The starting design is an antibody Fv modelled against RlpA, a probable endolytic peptidoglycan transglycosylase from Actinomadura craniellae, or possibly one domain of it. All structures and outcomes described here are computational predictions, untested by experiment.

Target sequence: MVAKPRKPPSRYRVVRSGSCRASYYWEAQATASGERFDPNELTAAHRTLPLNSRVRVTNPGNGDSVVVRINDRGPFTGGRCLDLSRAAMSAIGGTSAGVIPVRYQLLGRT

Starting design: VH: EVQLQESGAELVRPGTSVKMSCKAAGYSFAFSGIGWVKQRPGHGLEWIGDIFPIDGEANYNEKFKGKATLTADTSSSTAYMQLSSLTSEDSALYYCARSLGRSGSPFGYWGQGTLVTVSA VL: DIVMTQSPASLSASVGETVTITCRASENIDKFLTWYQQKQGKSPQLLVYNANLLAEGVPSRFSGSGSGTQFSLKINSLQPEDFGSYYCQHLGLNSWTFGTGTKLEIK

The two are predicted to dock like this:
């Protein structure tokens, strides 16, 4: 049985969901939240989702999911809405493809 | 080290097409966006469009739709821009530029530019 | 279409001075504003992104600020290598508009 990432024992709800294509990045740089990007942490960039929010990202091709923290902004090009850390993309099996379709759910606490 | 080497200067006639190249080295070409920027004296910089090489998805400034066509060849790590139906307004210096590893702008690395001169 | 207007269009300054260049957007662009430097005869170089984040290797005498429709690039204690042209750029979904440019000349 594969354990999936979950929020602490408190309840959560899906605040917003959608689909788009995700790419990933790995180079050290400053992030929009002010922290230094670490490709080994489970993080992502999005144009509008709140910084420090939690987002479940699912690769529909294999059913794998990962929960990321939004700490950055972008991508600013059409066809994609998420840029995952390398670790997050690896967790859902997307690194060889480089760009994959995903479903995402913005998670909130109840 | 990241390098973008653009093709040489072009002297072309109005009404023809030109295709220029941008050969990349020192990074994962397939997984980073490449953009193109026009610079004419007195007109500053204009974004033309960008392409993501692994899937070939190109996005254009509306002003350049029908004028510019962006392609990429991941096997040779080379991006291309073709300009069609050339006029004197197309005489300019054209840069290719790599986005920082994050998708889209900002442009962290730039080629040296390709000068296109359209002359009757 | 978003219009990005820079001011001044040109200015002259001496080494050691502090200068500020501004960029105005015709509509709210949040913090999605980038600054580039272009020295004469050279390709542009990234200075600042997301309004206030310095690119790798950019000296700390450069700083960006602003949000919404008004943005500034400040250069403290000008050095000889800082003279050239400066461009802002809006980063929106498929809308990457450059500003009109500011030429910074040695006095």
């Amino acid at each position: 049985m594969v354990a999936k990432p979950r929020k602490p024992p408190s309840r959560y709800r899906v605040v917003r969901s959608g689909s788009c294509r995700a790419s990933y990045y790995w180079e050290a740089q400053a992030t929009a939240s002010g922290e230094r990007f670490d490709p080994n942490e489970l993080t992502a960039a999005h144009r509008t989702l709140p910084l420090n929010s939690r987002v479940r990202v699912t690769n529909p091709g294999n059913g794998d999911s990962v929960v990321v923290r939004i700490n950055d902004r972008g991508p600013f090009t059409g066809g994609r809405c998420l840029d995952l850390s390398r670790a997050a993309m690896s967790a859902i099996g997307g690194t060889s493809a480089g760009v994959i379709p995903v479903r995402y759910q913005l998670l909130g606490r109840t | 080290e990241v390098q973008l080497q653009e093709s040489g200067a072009e002297l072309v006639r109005p009404g023809t097409s030109v295709k220029m190249s941008c050969k990349a080295a020192g990074y994962s070409f397939a997984f980073s966006g490449i953009g193109w920027v026009k610079q004419r004296p007195g007109h500053g910089l204009e974004w033309i469009g960008d392409i993501f090489p692994i899937d070939g998805e190109a996005n254009y400034n509306e002003k350049f739709k029908g004028k510019a066509t962006l392609t990429a060849d991941t096997s040779s790590s080379t991006a291309y821009m073709q300009l069609s139906s050339l006029t004197s307004e197309d005489s300019a210096l054209y840069y290719c530029a790599r986005s920082l590893g994050r998708s889209g702008s900002p442009f962290g690395y730039w080629g040296q530019g390709t000068l296109v001169t359209v002359s009757a | 279409d978003i219009v990005m207007t820079q001011s001044p269009a040109s200015l002259s300054a001496s080494v050691g001075e502090t200068v500020t260049i501004t960029c105005r957007a015709s509509e709210n662009i949040d913090k999605f504003l980038t600054w580039y430097q272009q020295k004469q005869g050279k390709s542009p170089q990234l200075l600042v992104y997301n309004a206030n984040l310095l690119a790798e290797g950019v000296p700390s005498r450069f700083s960006g600020s602003g949000s919404g429709t008004q943005f500034s690039l400040k250069i403290n204690s000008l050095q000889p290598e800082d003279f050239g042209s400066y461009y802002c750029q809006h980063l929106g979904l498929n809308s990457w508009t450059f500003g009109t440019g500011t030429k910074l000349e040695i006095k």

Numbering runs sequentially along each chain, without an antibody numbering scheme. The Fv sits mainly over target loops. Heavy-chain CDR-H1 lies against target Trp26, while CDR-H2 covers target Arg80 and Val99 and forms a salt bridge with Arg21. CDR-H3 pairs its arginines with target Glu27 and Asp72. Light-chain CDR-L1 and CDR-L3 gather around target Phe76, and the CDR-L2 region reaches target Ala30 and Arg36. Each candidate is compared with the parent sequence, the best design up to that point, which is initially this Fv.

## Candidate 1: heavy-chain position 28

The heavy-chain p.Ser28Thr variant is predicted to keep roughly the affinity of the parent sequence. Threonine rests against target Trp26 as serine does, and heavy-chain Phe31 gains contact with target Tyr24. The extra methyl group in CDR-H1 appears tolerated without benefit, and serine stays.

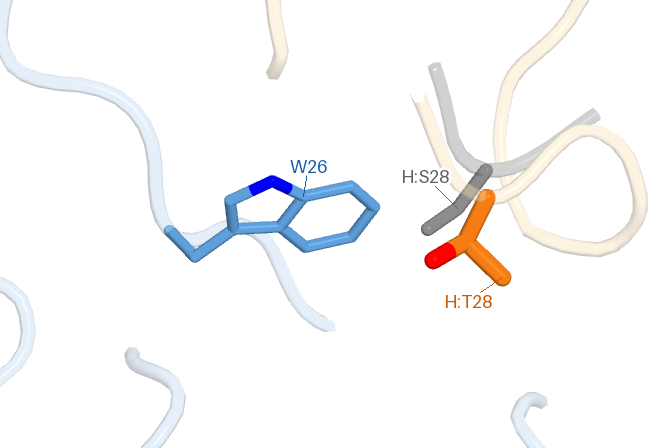
Heavy-chain p.Ser28Thr beside target Trp26, with the old side chain gray, the new one orange and target residues blue. Only one of the repeated predictions is pictured each time, with dashes for its possible hydrogen bonds; some don't hold up in repeat predictions, and the text doesn't count them.

## Candidate 2: heavy-chain positions 50, 52 and 103

Predicted binding after heavy-chain p.Asp50Asn, p.Phe52Tyr and p.Ser103Arg is greatly reduced. In the parent sequence, these residues respectively graze target Thr77, cover target Arg80 and Val99, and hydrogen-bond to target Arg80. The variant cannot be placed reliably, so its contacts offer no explanation and no single substitution can be blamed. All are discarded.

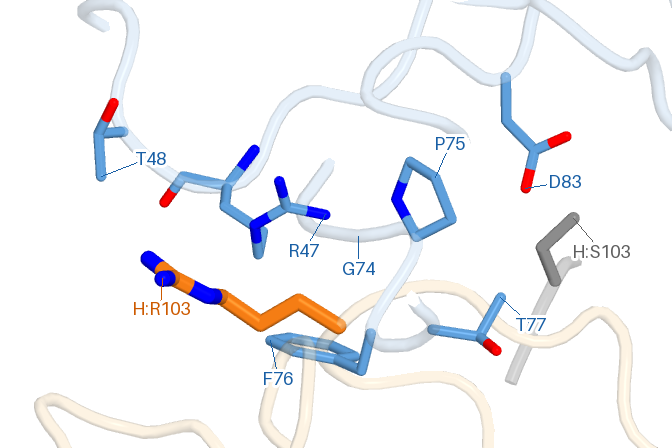
Heavy-chain p.Ser103Arg near target Arg47, Phe76, Thr77 and Asp83, with the variant laid onto the parent pose.

## Candidate 3: heavy-chain position 104, light-chain positions 94 and 96

For heavy-chain p.Gly104Thr with light-chain p.Asn94Thr and p.Trp96Phe, the prediction is reduced binding. Neither threonine holds a stable contact, whereas heavy-chain Gly104 brushes target Phe76 and Thr77 and light-chain Asn94 hydrogen-bonds to the target Gly78 backbone. Light-chain Phe96 still meets target Phe76 but lacks the indole NH that bonds to its backbone. A looser hold on this loop may explain the result, and the set is rejected.

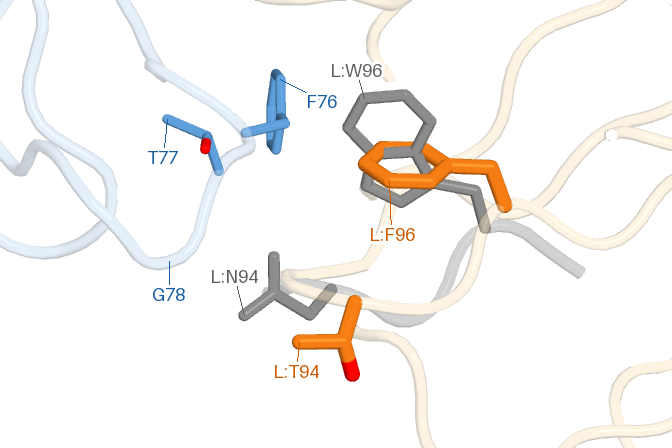
Light-chain p.Trp96Phe and p.Asn94Thr beside target Phe76, Thr77 and Gly78.

## Candidate 4: heavy-chain position 55

The heavy-chain p.Asp55Tyr variant is expected to lose affinity. In CDR-H2, the aspartate's salt bridge to target Arg21 gives way to a hydrogen bond and packing against Arg21 and Val99. Added surface apparently cannot replace a negative charge beside this basic patch, so aspartate is retained.

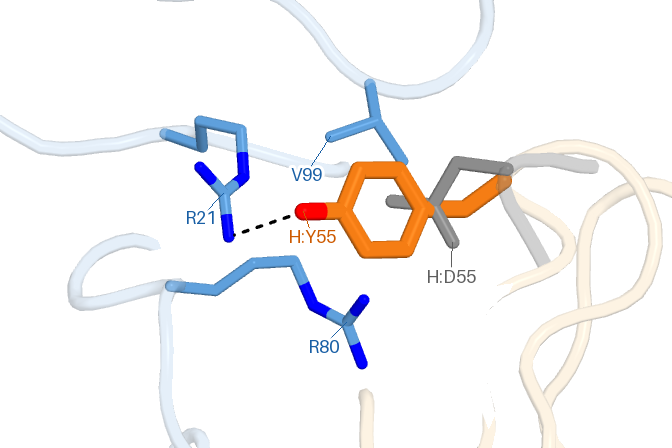
Heavy-chain p.Asp55Tyr with target Arg21, Arg80 and Val99.

## Candidate 5: heavy-chain positions 54, 55 and 103

Modelled binding after heavy-chain p.Ile54Leu, p.Asp55Leu and p.Ser103Arg is sharply reduced. Leu54 lies more fully against the target, at Gly98 and Val99, but Leu55 trades the salt bridge with target Arg21 for contact with Val99. Heavy-chain Arg103 reaches target Asp83, yet brings positive charge close to target Arg80, serine's former hydrogen-bond partner. Lost attraction and added repulsion plausibly both contribute, and the parent sequence stands.

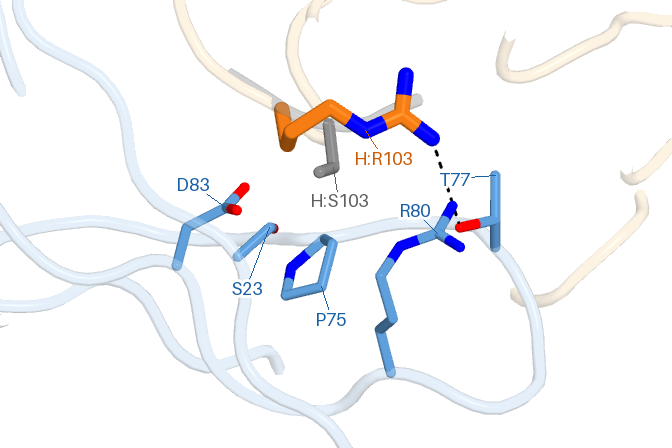
Heavy-chain p.Ser103Arg among target Ser23, Thr77, Arg80 and Asp83.

## Candidate 6: heavy-chain position 52

For heavy-chain p.Phe52Glu, the prediction is a large loss of binding. Glutamate forms a salt bridge with target Arg80 but gives up phenylalanine's contact with target Val99. The site probably needs nonpolar cover, and the ion pair may not repay the cost of stripping water from a carboxylate. The substitution is dropped.

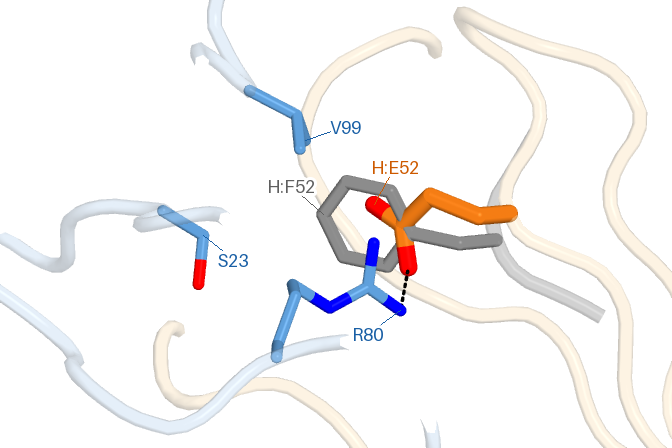
Heavy-chain p.Phe52Glu with target Ser23, Arg80 and Val99.

## Candidate 7: heavy-chain positions 52 and 55, light-chain position 32

The variant combining heavy-chain p.Phe52Asn and p.Asp55Asn with light-chain p.Phe32Leu is predicted to lose much of its affinity. It removes the aromatic ring over target Arg80 and Val99, the charge facing target Arg21, and the ring against target Arg73 and Phe76. With no dependable model of the complex, these effects cannot be separated, and none of the substitutions is kept.

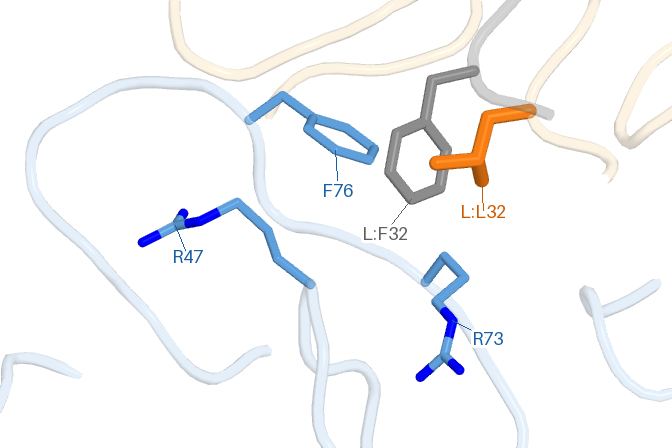
Light-chain p.Phe32Leu with target Arg47, Arg73 and Phe76.

## Candidate 8: heavy-chain position 52

Computed binding after heavy-chain p.Phe52Pro is reduced. Proline only skims target Thr77 and Arg80 and misses Val99. Heavy-chain Ser28 and Phe31 also lose target Trp26, although heavy-chain Gly104 gains a backbone hydrogen bond to target Thr77. Proline seems too short to fill the site and may shift the neighbouring loops, so it is not adopted.

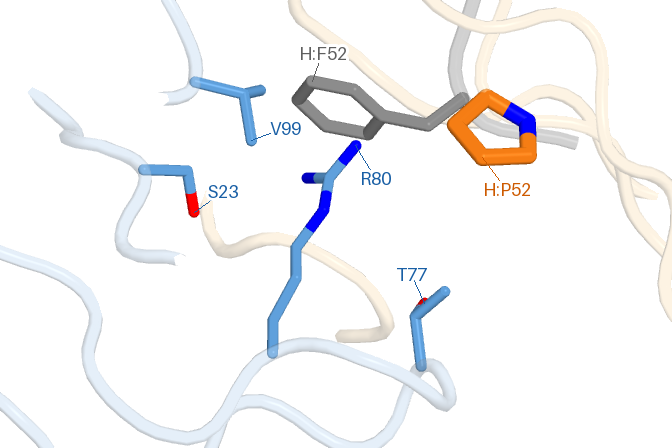
Heavy-chain p.Phe52Pro with target Ser23, Thr77, Arg80 and Val99.

## Candidate 9: heavy-chain position 98, light-chain positions 32 and 56

For heavy-chain p.Arg98Tyr with light-chain p.Phe32His and p.Glu56Asp, the prediction is weaker binding. Light-chain His32 preserves contact with target Arg73 and Phe76, and light-chain Asp56 preserves the salt bridge to target Arg36. Heavy-chain Tyr98 replaces the salt bridge to target Glu27 with a hydrogen bond and packing. That lost charge is a plausible cause, though it is not isolated here. The set is discarded.

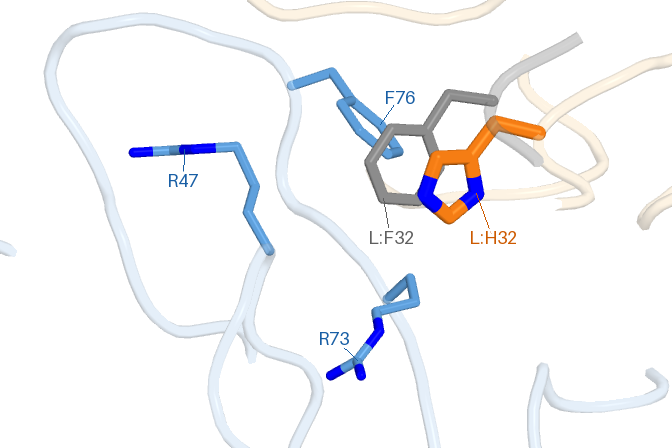
Light-chain p.Phe32His with target Arg47, Arg73 and Phe76.

## Candidate 10: heavy-chain position 57

The heavy-chain p.Glu57Asp variant is expected to bind about as well as the parent sequence. Glutamate lies at the margin of target Arg21, Gly78 and Gly79, while aspartate forms a salt bridge with target Arg80. The new pairing brings no evident gain, perhaps because either acid suits this basic surface. Glutamate remains.

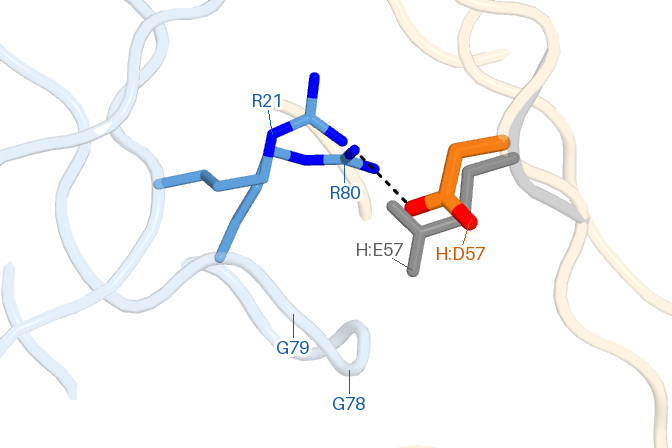
Heavy-chain p.Glu57Asp with target Arg21, Gly78, Gly79 and Arg80.

## Candidate 11: light-chain position 49

Predicted binding after light-chain p.Tyr49Arg is improved. At this framework position beside CDR-L2, arginine keeps tyrosine's hydrogen bond to the target Ala30 backbone and adds a salt bridge to target Asp72. Heavy-chain Leu100 also meets target Gln29, and CDR-L3 gains contact with target Thr77 and Gly78. Adding a complementary charge while preserving the existing bond probably explains the gain. This variant becomes the parent sequence.

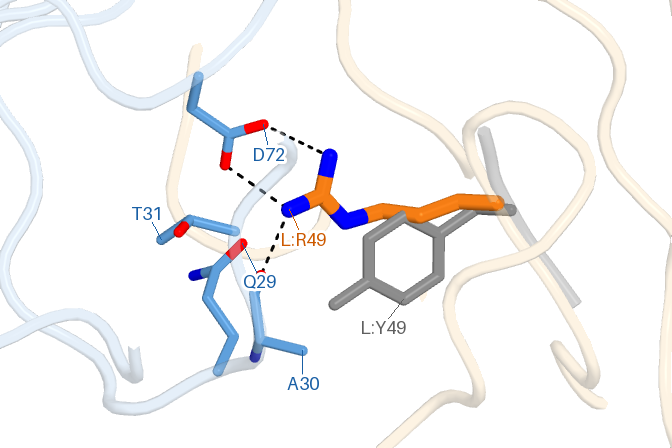
Light-chain p.Tyr49Arg with target Gln29, Ala30, Thr31 and Asp72.

## Candidate 12: heavy-chain position 98

For heavy-chain p.Arg98Lys, the prediction is reduced binding. Lysine maintains the salt bridge to target Glu27, but heavy-chain Ser103 loses a hydrogen bond to target Ser23. Charge alone thus seems insufficient. Arginine's longer reach and flat guanidinium group, absent from both lysine and tyrosine, may help position CDR-H3. Arginine stays.

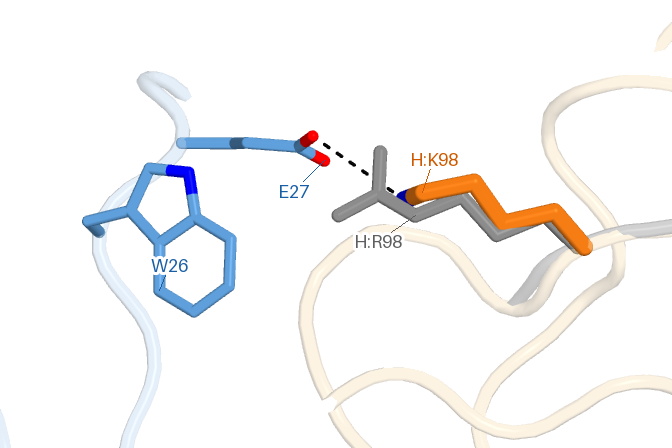
Heavy-chain p.Arg98Lys with target Trp26 and Glu27.

## Candidate 13: heavy-chain position 52

The heavy-chain p.Phe52Met variant is predicted to gain affinity. Methionine keeps the contact with target Val99, though not with Arg80. Heavy-chain Ser103 exchanges its bond to target Ser23 for a backbone hydrogen bond to Arg80, and heavy-chain Glu57 loses the salt bridges to target Arg21 and Arg80 that it makes in the current parent sequence. These contacts do not readily explain the gain, but a flexible nonpolar chain may fit Val99 better than a rigid ring. Methionine is carried forward alongside light-chain Arg49.

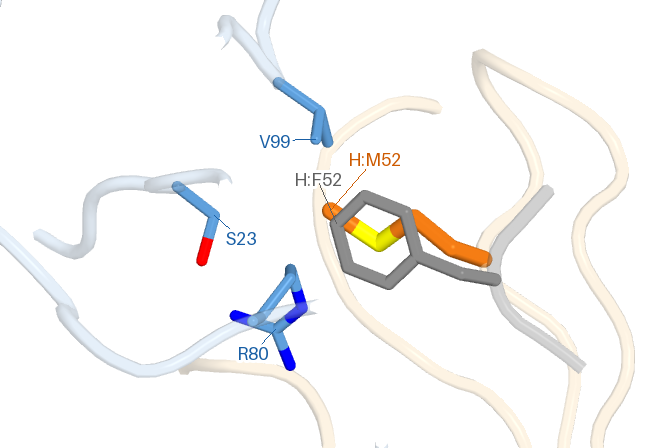
Heavy-chain p.Phe52Met with target Ser23, Arg80 and Val99.

## Candidate 14: heavy-chain position 102

Modelled binding after heavy-chain p.Arg102Gly is essentially unchanged. The CDR-H3 arginine forms a salt bridge with target Asp72, hydrogen-bonds to Tyr25 and the Arg73 backbone, and lies against Tyr25 and Asp83. Glycine offers only a backbone hydrogen bond to target Asp83. The cost of ordering and desolvating arginine may cancel the value of its contacts. The parent sequence is retained.

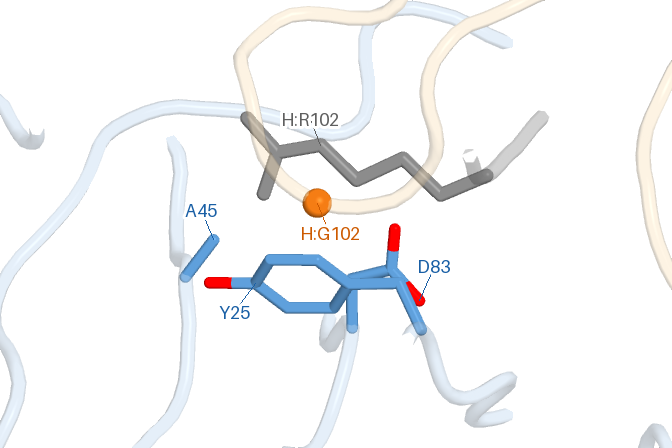
Heavy-chain p.Arg102Gly with target Tyr25, Ala45 and Asp83, with the parent laid onto the variant's pose.

## Candidate 15: light-chain position 91

For light-chain p.Leu91Pro, the prediction is greatly reduced binding. Proline touches target Phe76 as leucine does, but heavy-chain Gly104 and Ser103 lose their backbone hydrogen bonds to target Phe76 and Arg80, respectively. Heavy-chain Leu100 also leaves target Gln29. Proline may distort CDR-L3 and thereby unsettle the adjacent CDR-H3, and it is rejected.

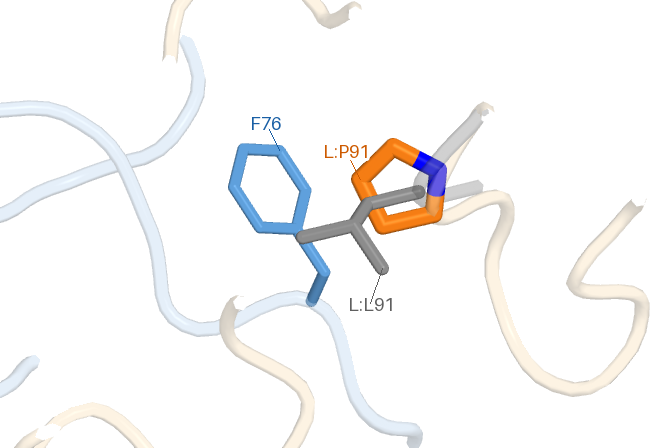
Light-chain p.Leu91Pro against target Phe76.

## Candidate 16: light-chain position 94

The light-chain p.Asn94Tyr variant is expected to have about the same affinity as the parent sequence. Asparagine's hydrogen bonds along target Phe76, Thr77 and Gly78 give way to a ring lying against Gly78. Light-chain Leu93 gains a backbone hydrogen bond to target Gly78, and heavy-chain Arg102 a salt bridge to target Asp83. Gains and losses appear to balance, and the parent sequence stands.

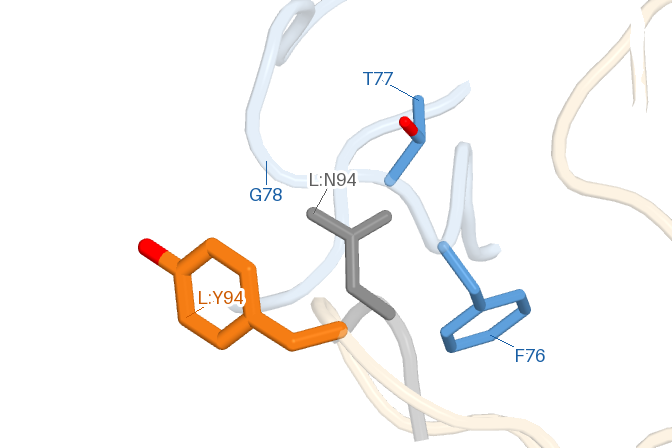
Light-chain p.Asn94Tyr with target Phe76, Thr77 and Gly78.

## Candidate 17: heavy-chain position 102, light-chain positions 50 and 94

Computed binding after heavy-chain p.Arg102Gly with light-chain p.Asn50Leu and p.Asn94Tyr is improved. Heavy-chain Gly102 again bonds to target Asp83, and light-chain Tyr94 again covers target Gly78. In CDR-L2, Asn50 scarcely reaches target Ala32 and Arg73, whereas Leu50 settles against Arg73 and Phe76. Heavy-chain Tyr109 also engages target Glu27, and heavy-chain Glu57 regains target Arg21. Since the other substitutions are individually neutral, leucine's nonpolar packing is a likely contributor, but it is never tested alone and the effects may be interdependent. All three are kept.

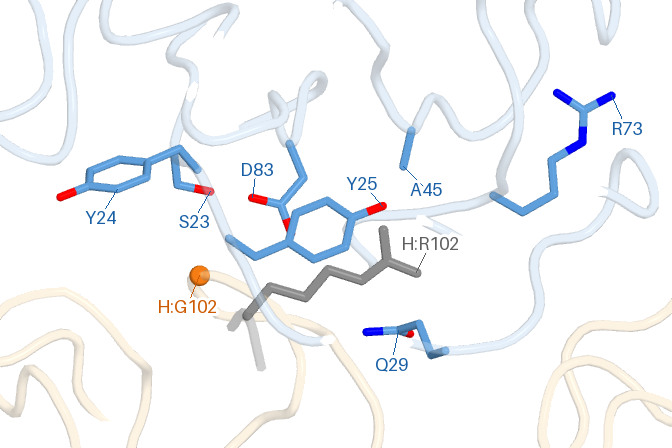
Heavy-chain p.Arg102Gly among target Ser23, Tyr24, Tyr25, Gln29, Arg73 and Asp83.

## The resulting design and the target's preferences

The best design carries heavy-chain p.Phe52Met and p.Arg102Gly with light-chain p.Tyr49Arg, p.Asn50Leu and p.Asn94Tyr. It is predicted to bind far better than the starting Fv, and its interface is modelled with confidence.

Final design: VH: EVQLQESGAELVRPGTSVKMSCKAAGYSFAFSGIGWVKQRPGHGLEWIGDIMPIDGEANYNEKFKGKATLTADTSSSTAYMQLSSLTSEDSALYYCARSLGGSGSPFGYWGQGTLVTVSA VL: DIVMTQSPASLSASVGETVTITCRASENIDKFLTWYQQKQGKSPQLLVRLANLLAEGVPSRFSGSGSGTQFSLKINSLQPEDFGSYYCQHLGLYSWTFGTGTKLEIK

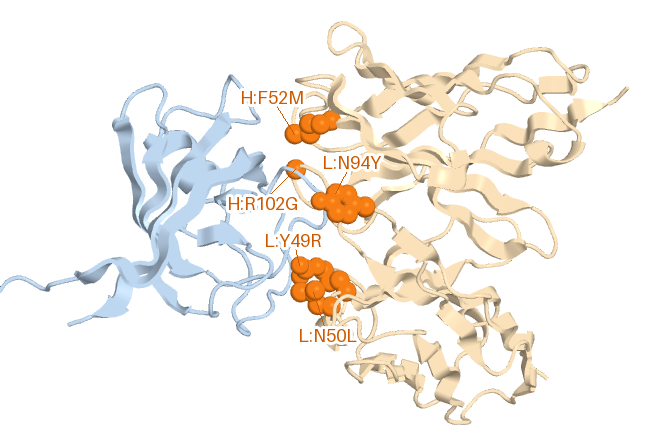
The final complex, with the target pale blue, the binder pale orange and side chains that differ from the start as orange spheres.

The predictions favor nonpolar cover over target Phe76 and Val99. Light-chain Phe32, Leu50, Leu91 and Leu93 surround the former, with light-chain Trp96 and heavy-chain Gly104 bonding to its backbone. The latter suits a long, nonpolar side chain at heavy-chain position 52, preferably methionine.

They also favor matched charges around these patches. Acidic heavy-chain residues 55 and 57 face target Arg21 and Arg80, arginine at heavy-chain position 98 meets target Glu27, and arginine at light-chain position 49 meets target Asp72. Heavy-chain positions 28 and 102 and light-chain position 94 allow some variation.

The changes to avoid, on these predictions, are glutamate or proline at heavy-chain position 52, loss of the acid at 55, replacement of the arginine at 98 even by lysine, and proline at light-chain position 91. Arginine at heavy-chain position 103, near target Arg80, is also suspect, although it is tested only in combination.